# Reading a nanobody's interface with TerB

The target was the tellurite resistance protein TerB from Rhodocyclales.

Target sequence: MRSYPTNSPAAIARLIAMAMLADGRLDNREIDWINHHDTAAMVGVDRETLIQVLLDCCRDVITEAEQERVFLLEEARLARLADDITDRALQKVALSAMLIIAKADGTVSEGEEPLLRYLMQRWGLTLDDLAAA

Starting nanobody, numbered sequentially rather than by an antibody scheme: DVQLVESGGGLVQAGGSLRLSCAASGFKFGDAYMYWGRQAPGKGREWVSGIFDSLGARAYASSVKGRFTISRDNAKNTLYLQMNNLKPEDTALYYCARLNVDGRGVIRVYWGQGTQVTVSS

The predicted pose of the binder on its target:
Amino acid sequence: MRSYPTNSPAAIARLIAMAMLADGRLDNREIDWINHHDTAAMVGVDRETLIQVLLDCCRDVITEAEQERVFLLEEARLARLADDITDRALQKVALSAMLIIAKADGTVSEGEEPLLRYLMQRWGLTLDDLAAA
Amino acid sequence: DVQLVESGGGLVQAGGSLRLSCAASGFKFGDAYMYWGRQAPGKGREWVSGIFDSLGARAYASSVKGRFTISRDNAKNTLYLQMNNLKPEDTALYYCARLNVDGRGVIRVYWGQGTQVTVSS
């Protein structure tokens, strides 16, 4: 997994990309989010950056998986993803964006839920913290 | 079961063109990240081009950018690679592949058998 600067737009975009990959497919809400740029403007990540980071994530995980069986959301990866964002405000905005994408049908997918739970636990954030902003 | 079958390879002179096809079955084609890879004799696998069609997102290795075009036809469940201005260093076994993350979070890559492309100087 490649390195990005801490708190960078690319580091935030990678969290969003991992949530998309964990679902195993893109759905209409993920497409709508990317095409409308509403949450991208909020988190400082434009459409081109998010798409490039998503494609780079696919390429990186392919390289890992061609060598051995790999879990996308293994603990070591989750820790690195979480540690890339240290700014409390950016953590809240990133989680809010991921929740908008993940909950578009009223439920969080089985693949996405572990990522969201891990980040909330590691960052010490609750749903009340995100709503109170 | 996932099946990926490549075709369209062959022998071509440098500067020529080929179009590779990959017929896909056993999964929901439109939702998948798909890519072309290649393996030259005595070398490891090289990622060539990938596509997320629902985003209109396509990526290319720097060695092929501007010469190769990836595309897909969802009605035919077929992935394509248009290769123009071919060079001898493009000689390789070309395979299509699908990246999947299952409901348990396991990353799986499914490959076809490949189609040989040989570019003569």
């Amino acid at each position: 997994m490649r390195s990005y600067p801490t708190n960078s737009p690319a580091a935030i975009a990678r969290l969003i990309a991992m949530a998309m990959l964990a679902d195993g497919r893109l759905d209409n809400r993920e497409i709508d989010w990317i095409n409308h740029h509403d949450t991208a403007a909020m988190v400082g990540v434009d459409r081109e950056t998010l798409i490039q980071v998503l494609l780079d994530c696919c390429r990186d995980v392919i390289t890992e998986a061609e060598q051995e069986r790999v879990f996308l959301l293994e603990e070591a990866r989750l820790a690195r993803l979480a540690d890339d964002i240290t700014d409390r405000a950016l953590q809240k905005v990133a989680l809010s964006a991921m929740l908008i994408i993940a909950k578009a049908d009223g439920t969080v997918s089985e693949g996405e839920e572990p990522l969201l739970r891990y980040l909330m636990q590691r960052w010490g954030l609750t749903l009340d913290d995100l709503a109170a902003a | 079961d996932v099946q990926l079958v490549e075709s369209g390879g062959g022998l071509v002179q440098a500067g020529g063109s080929l179009r590779l096809s990959c017929a896909a079955s056993g999964f929901k084609f439109g939702d998948a990240y798909m890519y072309w890879g290649r393996q030259a004799p005595g070398k490891g696998r090289e990622w060539v081009s990938g596509i997320f069609d629902s985003l209109g997102a396509r990526a290319y290795a720097s060695s092929v950018k501007g010469r190769f075009t990836i595309s897909r036809d969802n009605a035919k469940n077929t992935l394509y690679l248009q290769m123009n201005n071919l060079k001898p260093e493009d000689t390789a076994l070309y395979y299509c592949a699908r990246l999947n993350v299952d409901g348990r979070g396991v990353i799986r890559v499914y490959w076809g058998q490949g189609t040989q492309v040989t570019v003569s100087s």

All structures and effects described here were predicted by computer, and none was measured in a laboratory.

## CDR2, CDR1 and their surroundings

Step 1 made the edit L55D in CDR2, and predicted affinity stayed about level. The binder's Leu55 had only grazed target Ile31, Arg47 and Leu54, and the aspartate found no steady partner. There was probably little hydrophobic contact to lose. The starting design remained the current lead.

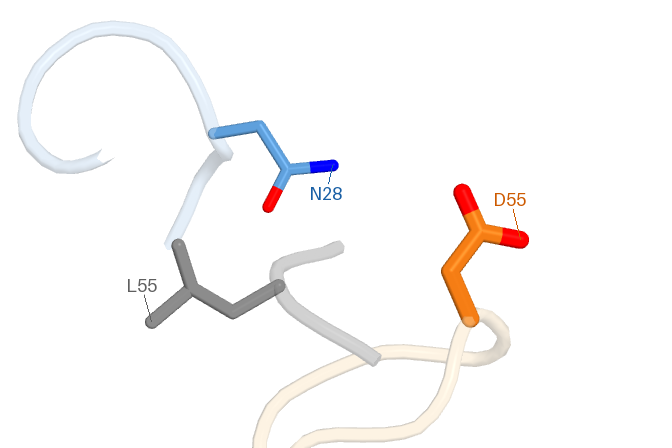
L55D near target Asn28, with the old binder laid onto the new pose, the old side chain in gray, the new one in orange and the target in blue. Here and below, any dashes link polar atoms that lie close in one sampled model; the text follows the consensus of the predictions, so the two can differ.

With A57F in step 2, also in CDR2, predicted affinity fell. The binder's Ala57 had rested against target Leu55, but the phenylalanine variant could not be placed on the target with confidence. A ring may need more room than this helix surface allows, and the edit was dropped.

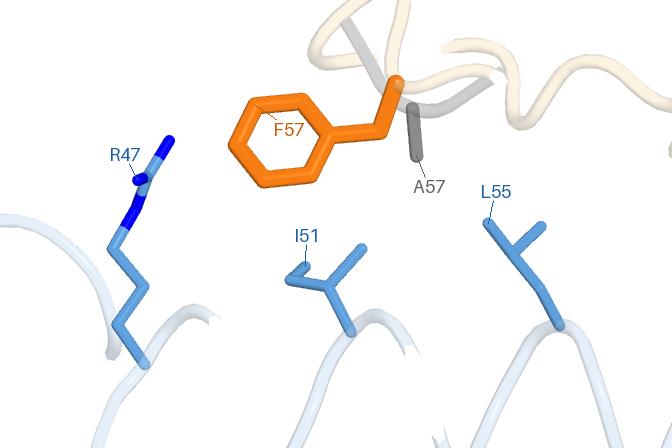
A57F beside target Arg47, Ile51 and Leu55.

Step 3 paired a CDR1 edit with a CDR3 edit, Y35R/V109Y, and the variant was predicted to bind more weakly. In the current lead, Tyr35 lay against target Ile62 and hydrogen-bonded to Glu66, while the binder's Val109 brushed target Ile62 and Ala65. No reliable model of the new complex emerged, and neither edit could be blamed alone. Both were set aside.

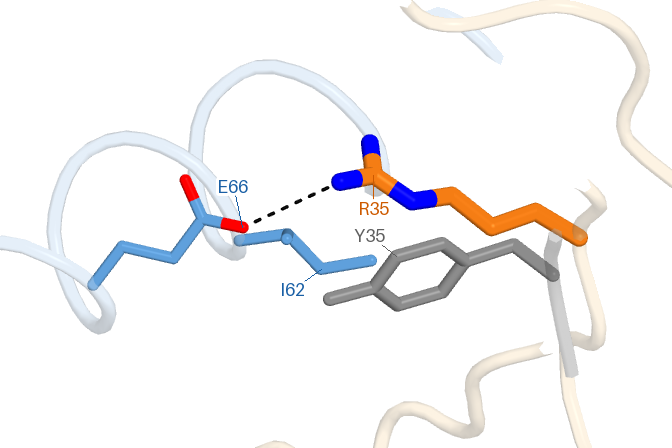
Y35R with target Ile62 and Glu66.

The CDR1 edit D31E in step 4 left predicted affinity essentially unchanged. The binder's Asp31 had skimmed the target loop at Gly24, Arg25 and Leu26, whereas the longer glutamate settled against Arg25. Opposite charges often gain little from meeting where water competes for them, which may have applied here. Aspartate was retained.

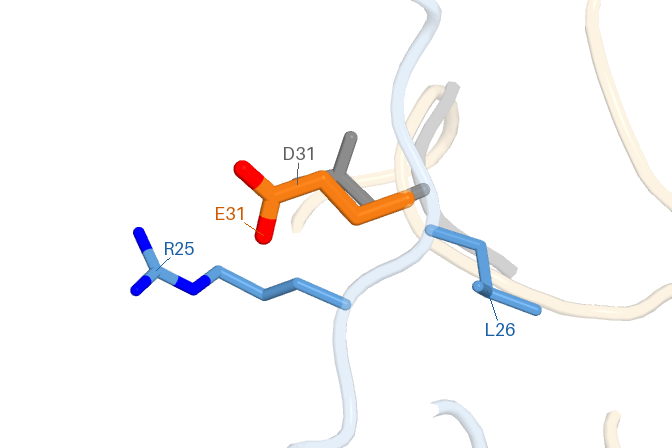
D31E next to target Arg25 and Leu26.

Step 5 tried A57L in CDR2, and predicted affinity fell. Where alanine had touched target Leu55, leucine gave no trustworthy binding arrangement. Since an aromatic and an aliphatic replacement had both fared poorly, size was the likely difficulty, and the binder kept Ala57.

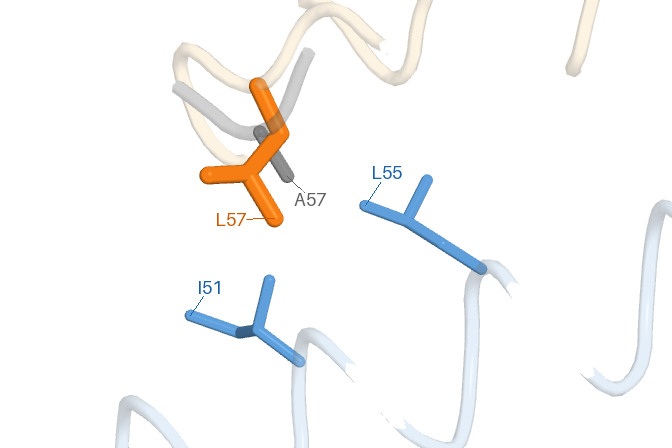
A57L beside target Ile51 and Leu55.

After A32G in step 6, the nanobody was predicted to bind more tightly. Neither alanine nor glycine at this CDR1 position made a steady contact with the target, and elsewhere the binder's Val106 lost touch with target Arg69. The contacts did not explain the gain, although glycine may have let the loop adopt a more comfortable shape. This variant became the current lead.

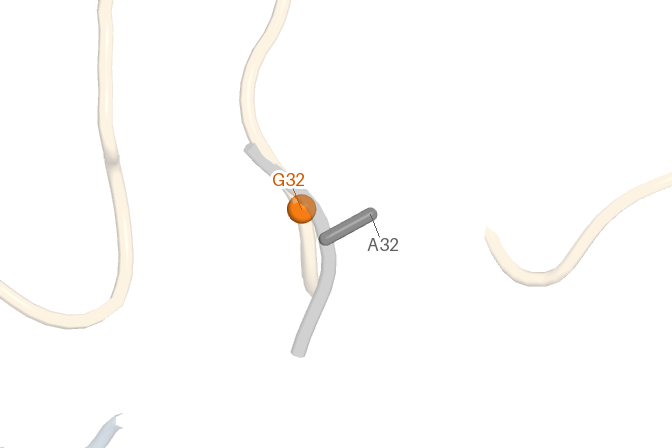
A32G, with no target residue near enough to be drawn.

## CDR3, CDR2 and the target's loops

Step 7 combined edits in CDR2 and CDR3, F52I/G105Y, and predicted affinity rose. The binder's Phe52 had contacted target Leu26, Leu54 and Cys58. Isoleucine kept the two leucines and exchanged Cys58 for target Leu55, so the patch stayed hydrophobic. Nearby, the binder's Ser54 gained contact with target Asp27.

The binder's Gly105 had offered only a main-chain hydrogen bond to target Leu72. Tyrosine preserved it, lay against target Ala22, Leu73 and Pro114, and hydrogen-bonded to Glu113. A ring with a polar tip plausibly suited this mixed surface, but the two edits' contributions could not be separated. Both were carried forward.

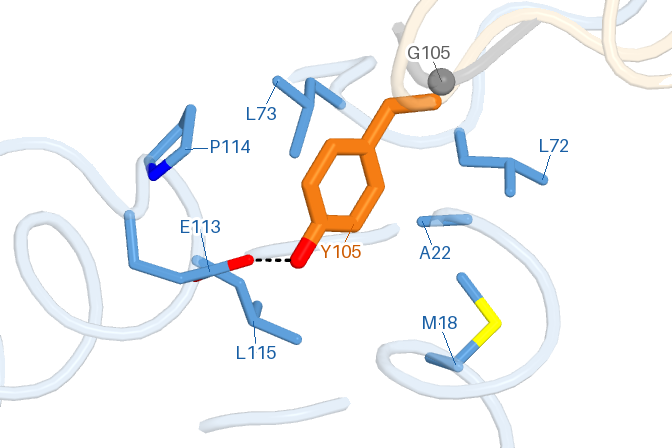
G105Y among target residues including Ala22, Leu72, Leu73, Glu113 and Pro114.

In step 8, the CDR3 edit I107A gave a design predicted to bind more tightly. The binder's Ile107 had touched target Val61 and Leu72 while pairing its backbone with that of Val70. Alanine gave up Val61 and kept the rest. Elsewhere, the binder's Tyr35 regained a hydrogen bond to target Glu66 that had lapsed in the current lead, framework Tyr95 bonded to the same glutamate, and framework Trp47 reached target Ile62. The smaller side chain may have let the nanobody sit better against that helix. The edit joined the current lead.

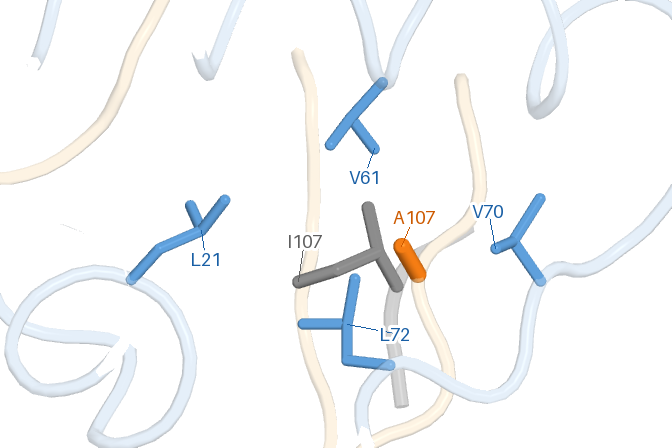
I107A with target Leu21, Val61, Val70 and Leu72.

## Along CDR1

Step 9 introduced D31Y, with no appreciable change in predicted affinity. The binder's Asp31 by now shared a backbone hydrogen bond with target Leu26. Tyrosine instead leaned on target Asp27, and the bond from binder Tyr95 to target Glu66 disappeared. Together with D31E, this suggested a position tolerant of different side chains. The current lead was unchanged.

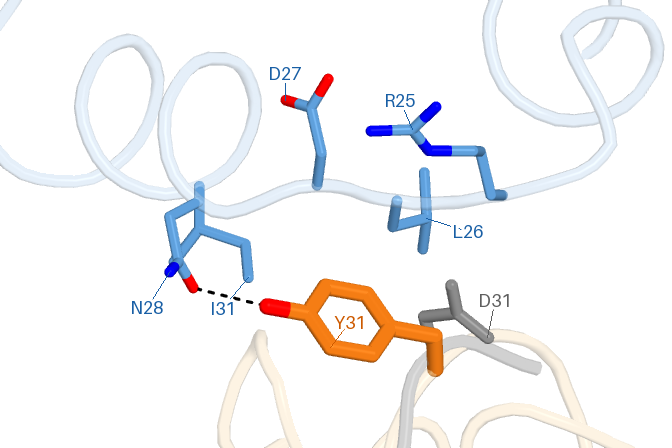
D31Y near target Arg25, Leu26, Asp27, Asn28 and Ile31.

When step 10 made Y35K, predicted affinity fell. Lysine still touched target Ile62 but lacked tyrosine's hydrogen bond to Glu66. The binder's Trp47 also lost target Ile62, and its Tyr95 and Val109 lost Glu66. A complementary charge was apparently no substitute for a rigid ring holding a hydroxyl in place, so Tyr35 stayed.

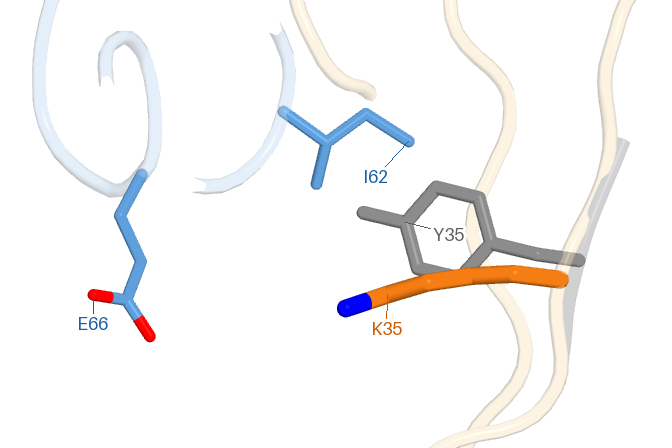
Y35K beside target Ile62 and Glu66.

## Along CDR3

Step 11 made L99I/V101D, and predicted affinity fell sharply. Like leucine before it, the binder's Ile99 met target Cys58, Val61 and Ile62. Its Val101 had nestled against target Leu21, Ala22 and Leu72, whereas aspartate touched only Gly24. Despite some new contacts elsewhere, the hydrogen bonds from binder Asp31 to target Leu26 and from binder Tyr35 to target Glu66 were lost. Placing a charge against a nonpolar patch was a plausible cause, though isoleucine's different branching could also have mattered. Neither edit was kept.

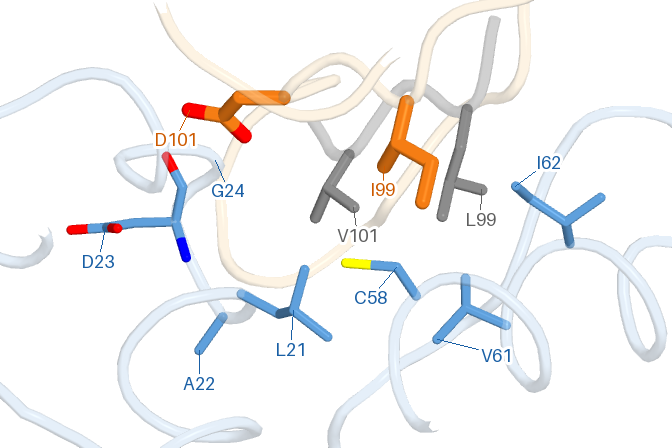
L99I/V101D with target residues including Leu21, Ala22, Gly24, Cys58, Val61 and Ile62.

The R104S variant of step 12 was predicted to bind about as tightly as the current lead. Arginine and serine each made only glancing contact with target Phe71, so neither length nor charge seemed to matter much there. The edit was not adopted.

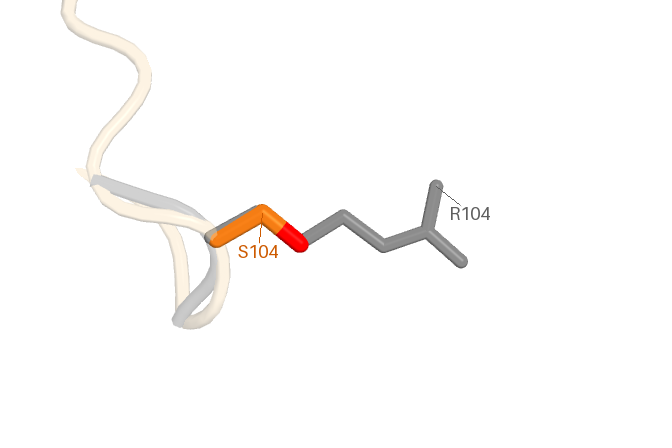
R104S, with no target residue close enough to appear.

With V101A in step 13, the design was predicted to bind more weakly. Alanine held on to target Leu21 but no longer reached Ala22 or Leu72. The binder gained contacts with target Glu68 and Phe71, while its Tyr35 and Tyr95 lost their hydrogen bonds to target Glu66. A methyl group probably covered too little of the hydrophobic patch, and valine was retained.

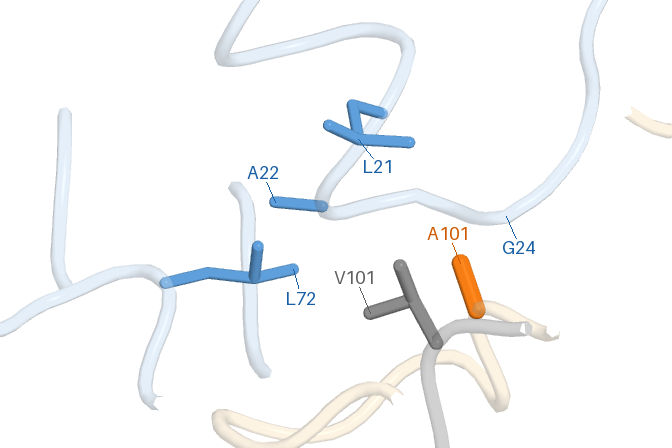
V101A facing target Leu21, Ala22, Gly24 and Leu72.

Step 14 tested Y105N/V106Y, and predicted affinity held roughly steady. In the current lead, Tyr105 contacted target Phe71, Leu73, Glu110, Gly111 and Pro114. Asparagine kept Phe71, Leu73 and the main-chain bond to Leu72, and hydrogen-bonded to the target backbone at Ala22 instead of Glu110. At binder position 106, tyrosine added target Phe71 to valine's contact with Arg69. Gains and losses may have cancelled, and the pair was not carried forward.

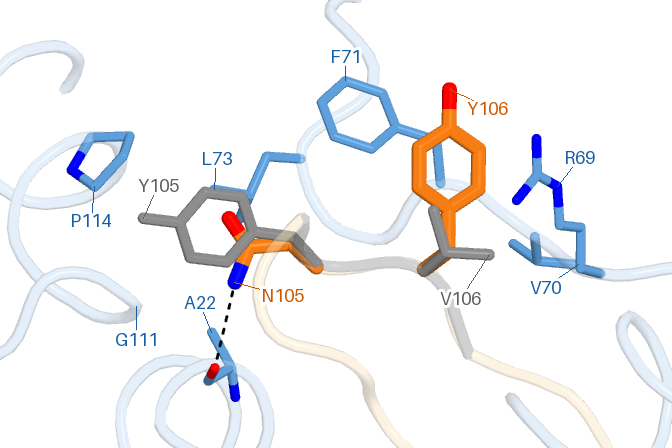
Y105N/V106Y among target residues including Ala22, Arg69, Phe71, Leu73 and Pro114.

L99Y followed in step 15, and predicted affinity fell. Tyrosine kept leucine's contacts with target Val61 and Ile62 but traded Cys58 for Leu21. The binder's Val101 lost that same Leu21, its Tyr33 and Trp47 lost some contact with the target helix, and its Asp31 came near the like-charged target Asp27. The larger ring seemed to disturb the surrounding fit, and Leu99 stayed.

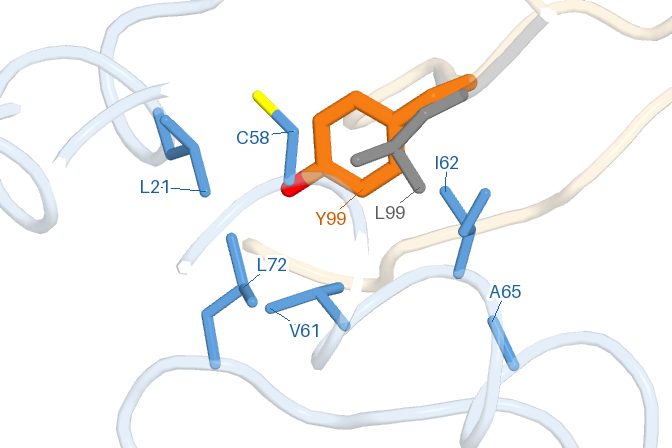
L99Y with target Leu21, Cys58, Val61, Ile62, Ala65 and Leu72.

Step 16 made V101W, and the nanobody was predicted to bind far more weakly. Tryptophan still touched target Leu21 and Leu72 but lost Ala22. The hydrogen bonds from binder Asp31 to target Leu26 and from binder Tyr35 to target Glu66 vanished, and Asp31 again approached target Asp27. Alongside V101A, this suggested a site sized for valine, with either too much or too little bulk shifting the wider interface. The edit was discarded.

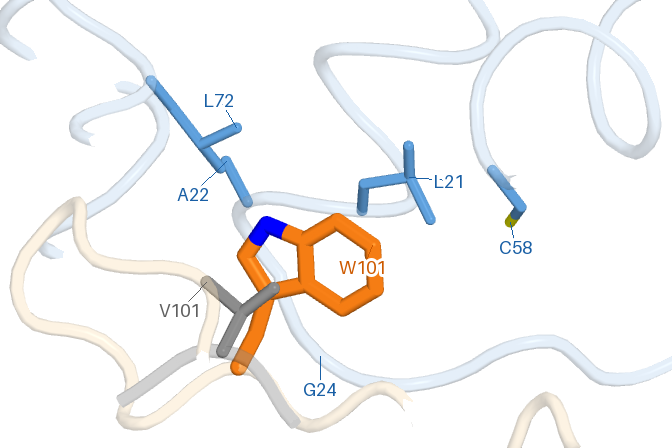
V101W facing target Leu21, Ala22, Gly24, Cys58 and Leu72.

## The whole interface

The highest-ranked design came from step 8. It carried A32G/F52I/G105Y/I107A and was predicted to bind far more tightly than the start.

Final sequence: DVQLVESGGGLVQAGGSLRLSCAASGFKFGDGYMYWGRQAPGKGREWVSGIIDSLGARAYASSVKGRFTISRDNAKNTLYLQMNNLKPEDTALYYCARLNVDGRYVARVYWGQGTQVTVSS

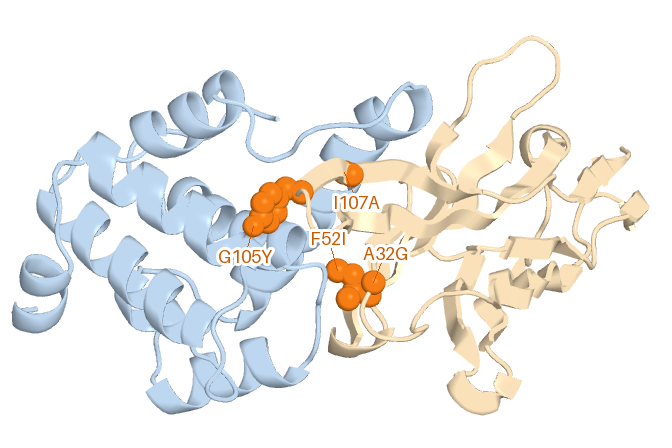
The final complex, with the target in pale blue, the binder in pale orange and the side chains that differ from the start as orange spheres.

Against TerB, the predictions favored closely fitting aliphatic side chains in CDR3: Leu99 against target Cys58, Val61 and Ile62, and Val101 against target Leu21, Ala22 and Leu72. They also favored tyrosine at binder position 35, where it could both touch target Ile62 and hydrogen-bond to Glu66.

Binder positions 105 and 107 paired their backbones with target Leu72 and Val70, and small residues were preferred at binder positions 32, 57 and 107. Ile52 on the target's leucine patch and Tyr105 near target Leu73 and Pro114 were favored as a pair. Binder positions 31, 55 and 104 tolerated the replacements tried.

The predictions argued against bulk at binder position 57, large aromatic rings at 99 or 101, shrinking Val101, and trading Tyr35 for a flexible positive side chain. A negative charge at 101 was probably also worth avoiding, although it was tested only alongside another edit.